# A nanobody interface on a SUKH-4 family immunity protein

The site on this SUKH-4 family immunity protein from Streptomycetaceae posed a mixed chemical problem. Its largely helical surface set leucine, valine and aromatic side chains among glutamates and a glutamine, so a binder had to cover nonpolar patches without stranding the polar groups beside them.

Target sequence: MIAVQREGQESGSLWAVHPRTGSGRFVNSSLSAYLRSLLLVAEARPAMVGLDPLAAGTAVAGLQEALVAVDPAVFRSESAWWSVLVEQLWHGLL

Starting nanobody: QVQLQESGGGLVQAGGSLRLSCAASGSISSHDLVGWYRQAPGKQREFVAISLFGKESYAGSVKGRFTISRDNAKNTVYLQMNSLEPEDTAVYYCNVNRFGREYWGQGTQVTVSA

Backbone model:
Amino acid sequence: MIAVQREGQESGSLWAVHPRTGSGRFVNSSLSAYLRSLLLVAEARPAMVGLDPLAAGTAVAGLQEALVAVDPAVFRSESAWWSVLVEQLWHGLL
Amino acid sequence: QVQLQESGGGLVQAGGSLRLSCAASGSISSHDLVGWYRQAPGKQREFVAISLFGKESYAGSVKGRFTISRDNAKNTVYLQMNSLEPEDTAVYYCNVNRFGREYWGQGTQVTVSA
């Protein structure tokens, strides 16, 4: 679930916050980077359907490159929002 | 910049097993697409196995016999090869694809005799 941004360090960063527990996962350095990242995934995902495993893995690696270009902090940890999303995307392509 | 060095190749009889290692000079993360490829004489290099985010996929010809794994703390990728057949004879290459950039090792020879 995507939560409205609240600065954890007053830097304008965006966090996904669990509504019941208040725990957060880093999303992007800014709302602008988040929206651009959503567009990248939306544009890339249709071409990934039906690829063989090597082609699918290569496409996921290319998507990761594009996401890092938008926001170098995007994969700061394995629990970051986009790290989990890309992992889930990859899992669904297998 | 990642440098890759394969080891563990050699001569083995059909039905035997080998374990290949690929040592990386830098850190490897779950975000890196790692893989093994092979090239037999006179043939094009072919995909053997890949791993990304702890999920693996295999070429049909090796599925059930080969297992890719990795130890990110040791910056090492492995290929366990069981039930080897003469058709598995090839030079085996390790590959890391990091955000679209590819790094290759120089390869290790595997020879399976009948």

Residues are numbered sequentially along each chain, not by an antibody scheme. All structures were computed, and every change in binding reflects a model's assessment of the interface rather than a measurement.

## CDR1, CDR3 and the surface around target Q64

The first mutant combined H31N and F99Y, and its predicted hold on the target was far looser than the starting design's. Binder H31 had rested against target F75 and hydrogen-bonded to S83. Asparagine lost both contacts, keeping only a backbone hydrogen bond to target Q64, although binder S30 gained one to target E78. Y99 retained the phenylalanine's contacts with target Q64, E65, V68 and F75. Losing the histidine ring may have mattered, but so may the added hydroxyl.

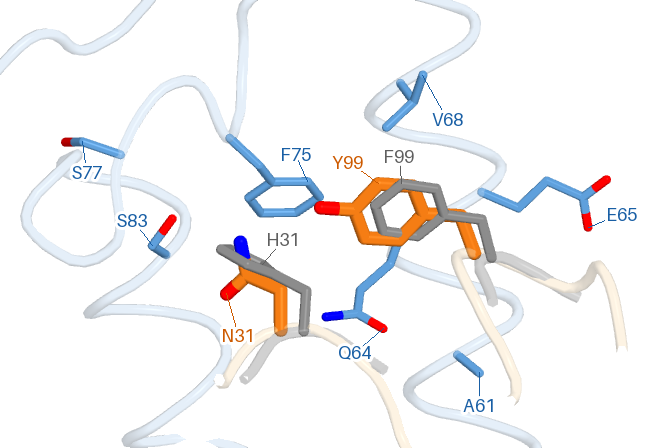
H31N and F99Y near target Q64, F75 and S83, with old side chains gray, new ones orange and target residues blue. Throughout, dashed lines are the polar contacts of just the one model drawn; the text follows the consensus of the predictions, so the two can differ.

The computed outcome of F99Y with G100W was a large loss in engagement. Binder G100 had only grazed target A61 and E65, and tryptophan added considerable bulk beside the altered ring at 99. The mutant could not be placed reliably, so its contacts were unknown.

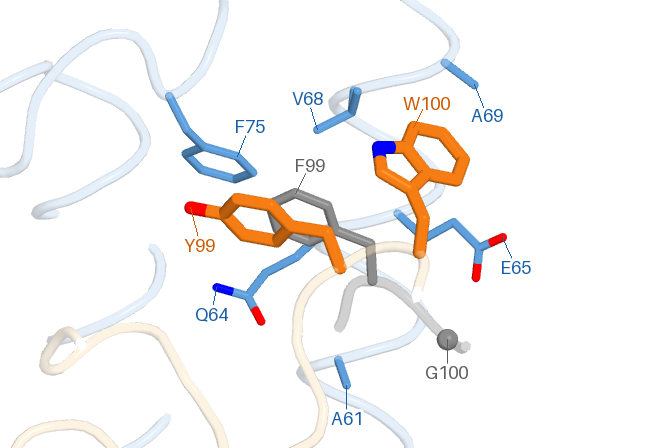
F99Y and G100W near target A61, E65, V68 and F75.

Adding S57L and F99Y was expected to make binding much weaker. Binder S57 had lain against target P53, and no dependable complex emerged with leucine there. F99Y was common to the losses so far, suggesting that a hydroxyl suited the patch around target V68 and F75 poorly, though it was never tested alone.

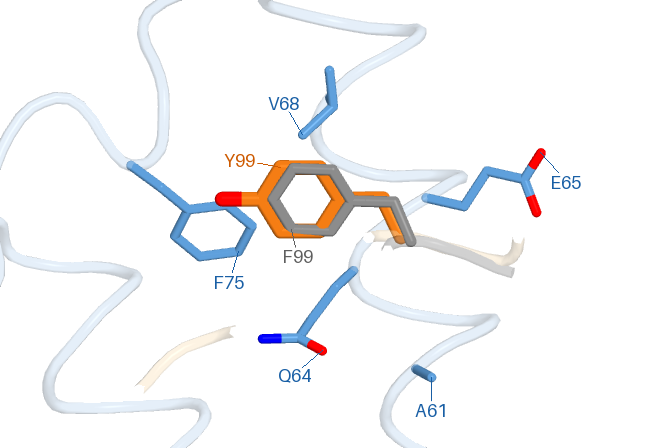
F99Y beside target Q64, E65, V68 and F75.

## CDR2 and its neighbours, from target G57 to H91

With L52W and F99L, the modelled hold was far looser, and the binding position was uncertain. Binder L52 had fitted against target V60 and W90 and formed a backbone hydrogen bond to W90. Tryptophan may have crowded that space, while leucine at 99 gave up a broad aromatic face.

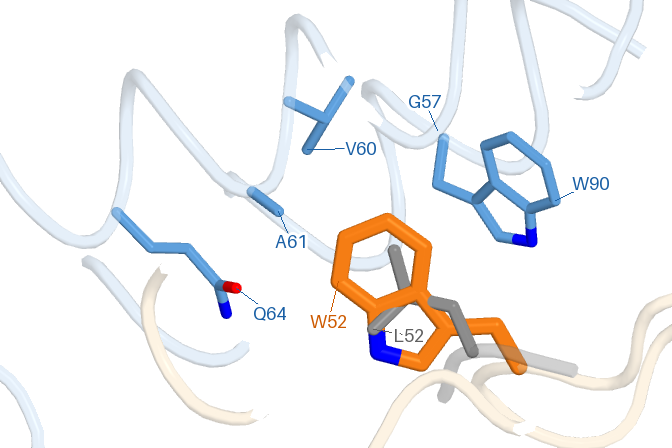
L52W among target G57, V60, Q64 and W90.

The predicted result of L33S with L52I was also a large loss, with no trustworthy structure. Binder L33 had covered target G57, where the absence of a side chain exposes the helix backbone. Serine offered less nonpolar cover, and isoleucine moved the branch at 52 closer to the main chain. Either could have spoiled the fit.

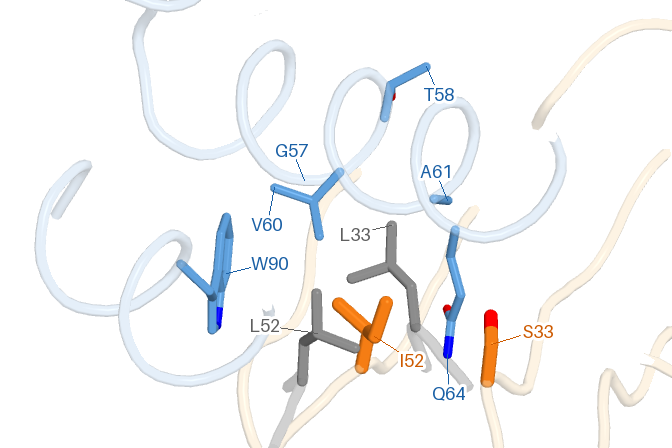
L33S and L52I near target G57, V60 and W90.

Introducing K55Y and N97K was expected to make binding tighter. Binder K55 had touched target H91 and L94. Tyrosine instead lay against E87, W90 and H91 and added a backbone hydrogen bond to W90. Binder N97 had brushed target A61, whereas K97 made no lasting contact. Elsewhere, binder F47 reached target P53, and binder I50 picked up target W90 as binder F53 released it. The tyrosine seemed the likelier contributor, since its ring suited those aromatic neighbours, but the mutations were not separated. Both were carried forward in the best design so far.

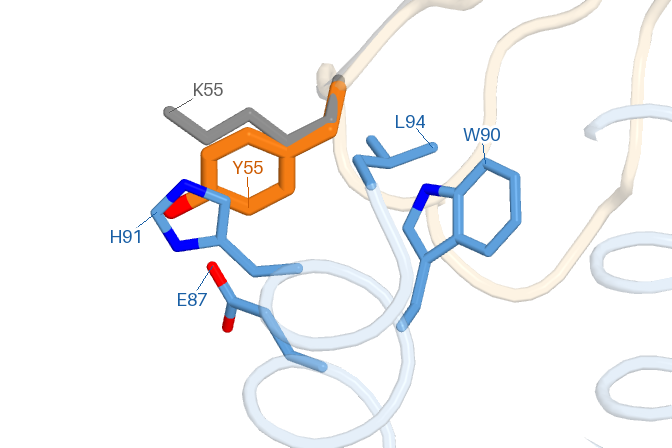
K55Y beside target E87, W90, H91 and L94.

Judged against that new design, the L33F and F99L mutant had a far looser predicted hold and no settled placement. The pair put a rigid ring where binder L33 had met target G57 and removed the one that had spanned target Q64, V68 and F75. Preserving hydrophobicity without preserving shape was apparently insufficient.

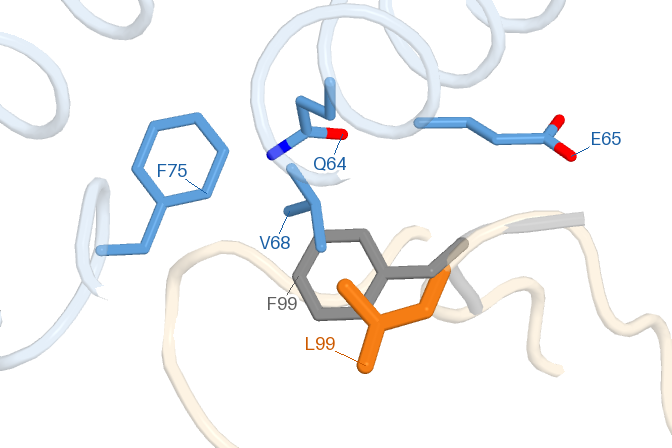
F99L beside target Q64, V68 and F75.

For L52D with F53L, the computed outcome was a large loss, and the complex was too uncertain to interpret. Aspartate brought charge to the nonpolar contact with target V60 and W90, where shedding its water would probably be costly. Leucine also replaced the binder ring that had covered target V86 and E87.

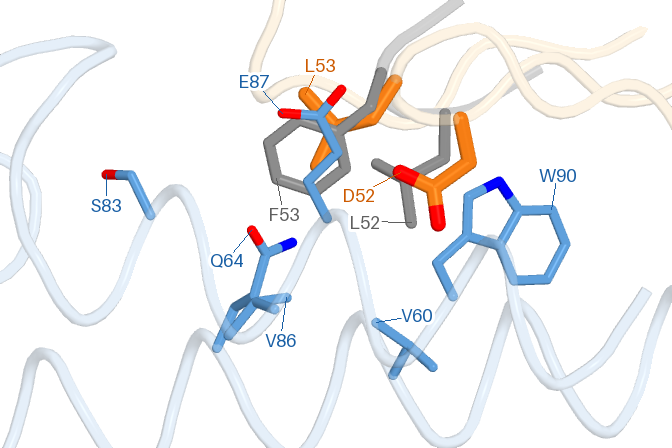
L52D and F53L, laid onto the earlier design's pose, near target V60, V86, E87 and W90.

Adding L52W and K97H was predicted to weaken binding greatly, and no credible pose was found. Binder K97 had no steady target contact to lose. Suspicion therefore fell again on the bulk of tryptophan against target V60 and W90, although a histidine effect could not be excluded.

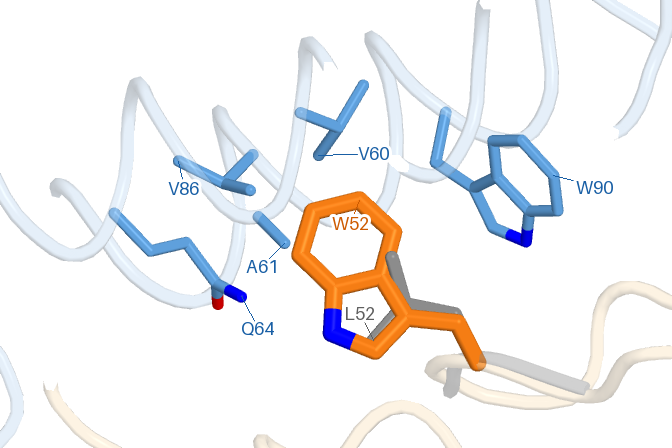
L52W, laid onto the earlier design's pose, near target V60, Q64 and W90.

The mutant carrying L33Y and F53L had a far looser modelled hold and an unresolved position. Tyrosine may have been too large for the close approach to target G57, or leucine too small to cover target V86 and E87.

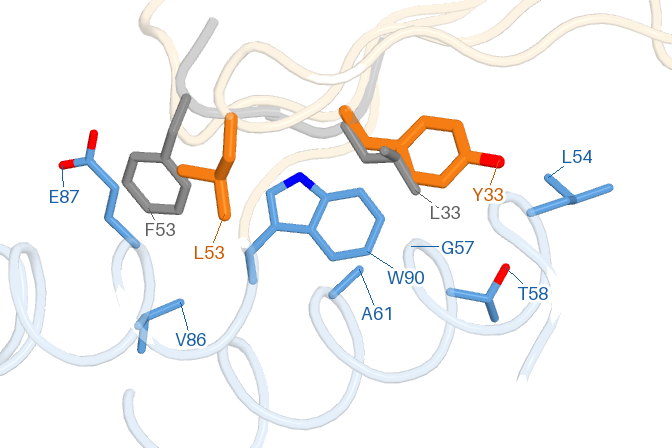
L33Y and F53L near target G57, V86 and E87.

## The binder face opposite target E87, W90 and H91

The predicted outcome of L52M with the reversion Y55K was a loss in engagement. Methionine kept the leucine's contacts with target V60 and W90, including the backbone hydrogen bond. Lysine returned to target H91 and L94, giving up the tyrosine's contacts with E87 and W90. Binder F53 regained target W90 and formed a backbone hydrogen bond to H91, while binder F47 left target P53. These shifts pointed toward position 55 as the cause, without isolating it.

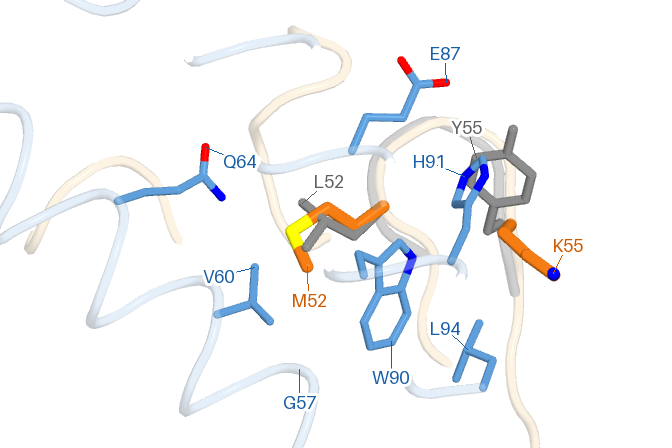
L52M and Y55K near target V60, E87, W90, H91 and L94.

Introducing I50L and Y55T was expected to make binding much weaker, and the model could not place this mutant with confidence. Binder I50 had bridged target L54 and W90, a fit that different branching might disturb. Threonine was probably too short to replace the tyrosine across target E87, W90 and H91.

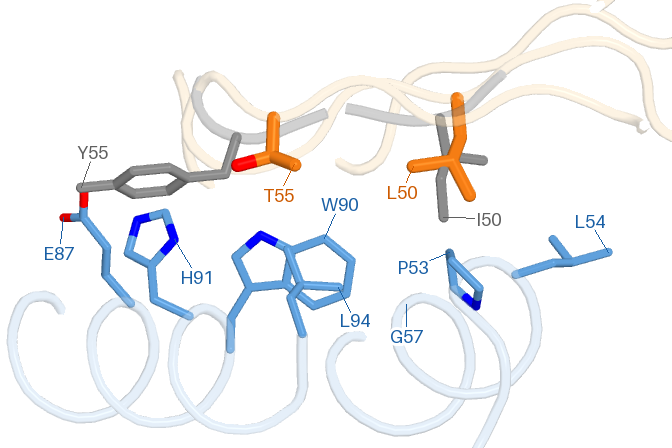
I50L and Y55T near target L54, E87, W90 and H91.

With S30N and Y55F, the predicted hold was far looser and the structure unreliable. Binder S30 had only skimmed target E78, and phenylalanine preserved the ring at 55. The tyrosine hydroxyl might have mattered, but its hydrogen bond to target W90 had been a backbone one, so the earlier contacts did not explain this result.

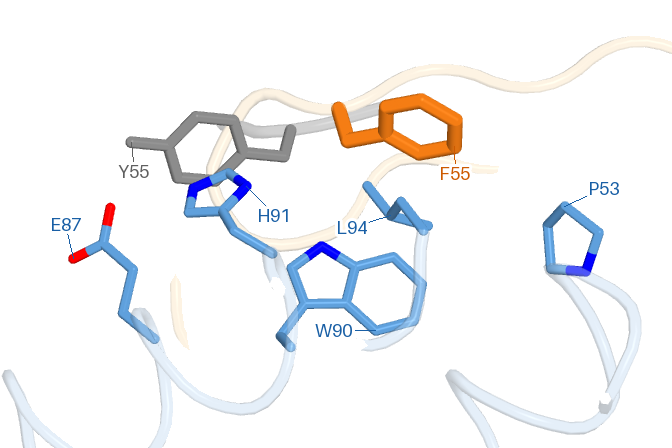
Y55F beside target E87, W90 and H91.

The computed result of L52F with Y55K was a large loss. F52 kept the contacts with target V60 and W90 and also reached G57, while K55 and its neighbours shifted as they had in the L52M and Y55K mutant. Binder H31 touched target E78 but lost Q64, including its backbone hydrogen bond. The two mutants differed only at 52, and phenylalanine fared worse than methionine, perhaps because its rigid ring nudged CDR1 out of place.

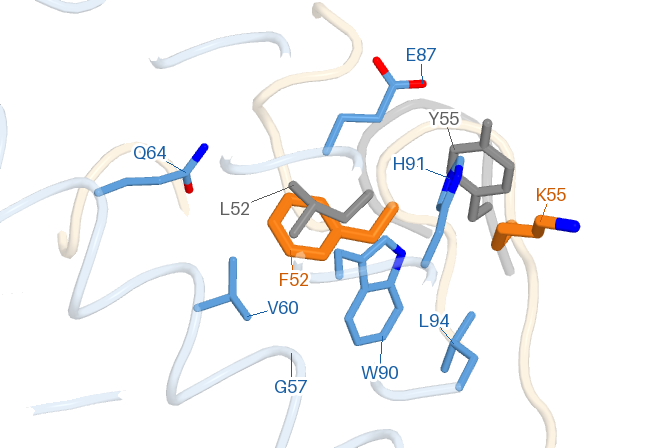
L52F and Y55K near target G57, V60, W90 and H91.

Adding L33F and F53Y was predicted to make binding much weaker, with no dependable geometry. This again set a ring over target G57, and it brought a hydroxyl near target V86 and E87. Either crowding or poorly satisfied polarity could have been responsible.

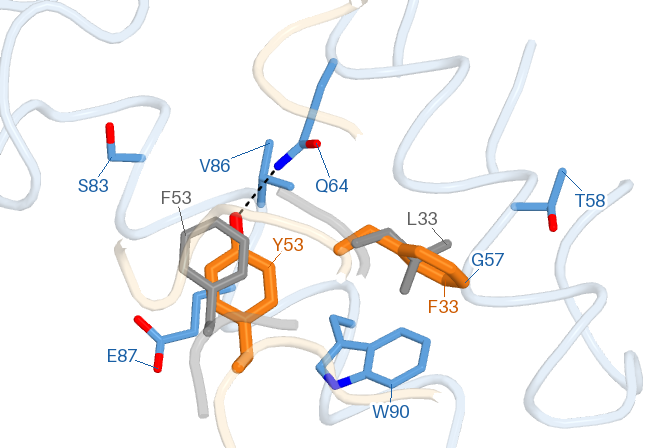
L33F and F53Y near target G57, V86 and E87.

Judged against the best design so far, the L52M and K97N mutant had a firmer predicted hold. M52 preserved the contacts with target V60 and W90 and the backbone hydrogen bond, and the restored N97 lightly touched target T58 and A61. Binder I50 gained target P53 as binder F47 lost it, and binder F99 regained target E65. Flexible methionine may have fitted more comfortably, or removing lysine may have helped. Both mutations were kept.

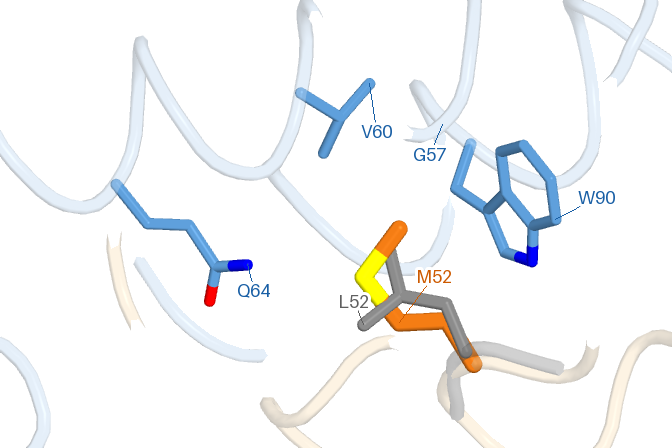
L52M among target G57, V60, Q64 and W90.

## The interface as a whole

That mutant was the best design overall. It differed from the start only by L52M and K55Y, and was predicted to bind far better, with a confidently modelled interface.

Final nanobody: QVQLQESGGGLVQAGGSLRLSCAASGSISSHDLVGWYRQAPGKQREFVAISMFGYESYAGSVKGRFTISRDNAKNTVYLQMNSLEPEDTAVYYCNVNRFGREYWGQGTQVTVSA

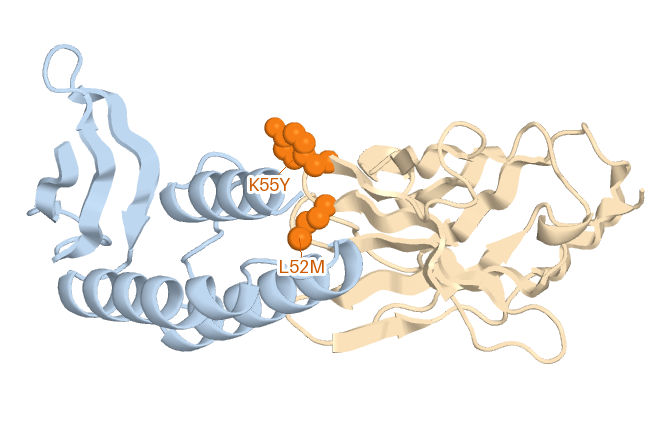
The final complex, with the target pale blue, the binder pale orange and side chains that differ from the start as orange spheres.

The predictions favored a binder that surrounded target W90 with isoleucine at 50, a flexible nonpolar methionine at 52 and tyrosine at 55, the latter two also making backbone hydrogen bonds to it. The favored design kept binder F53 over target V86 and E87, L33 over target G57, and Y37 and F47 against target L54. Binder H31 and F99 shared target Q64 and F75, with H31 also hydrogen-bonding to target S83.

The predictions argued against rings, charge or beta-branching at binder position 52, rings or serine at 33, leucine or tyrosine at 53 and 99, and replacing Y55. Because every mutant carried paired mutations, these cautions applied most firmly to the combinations tried.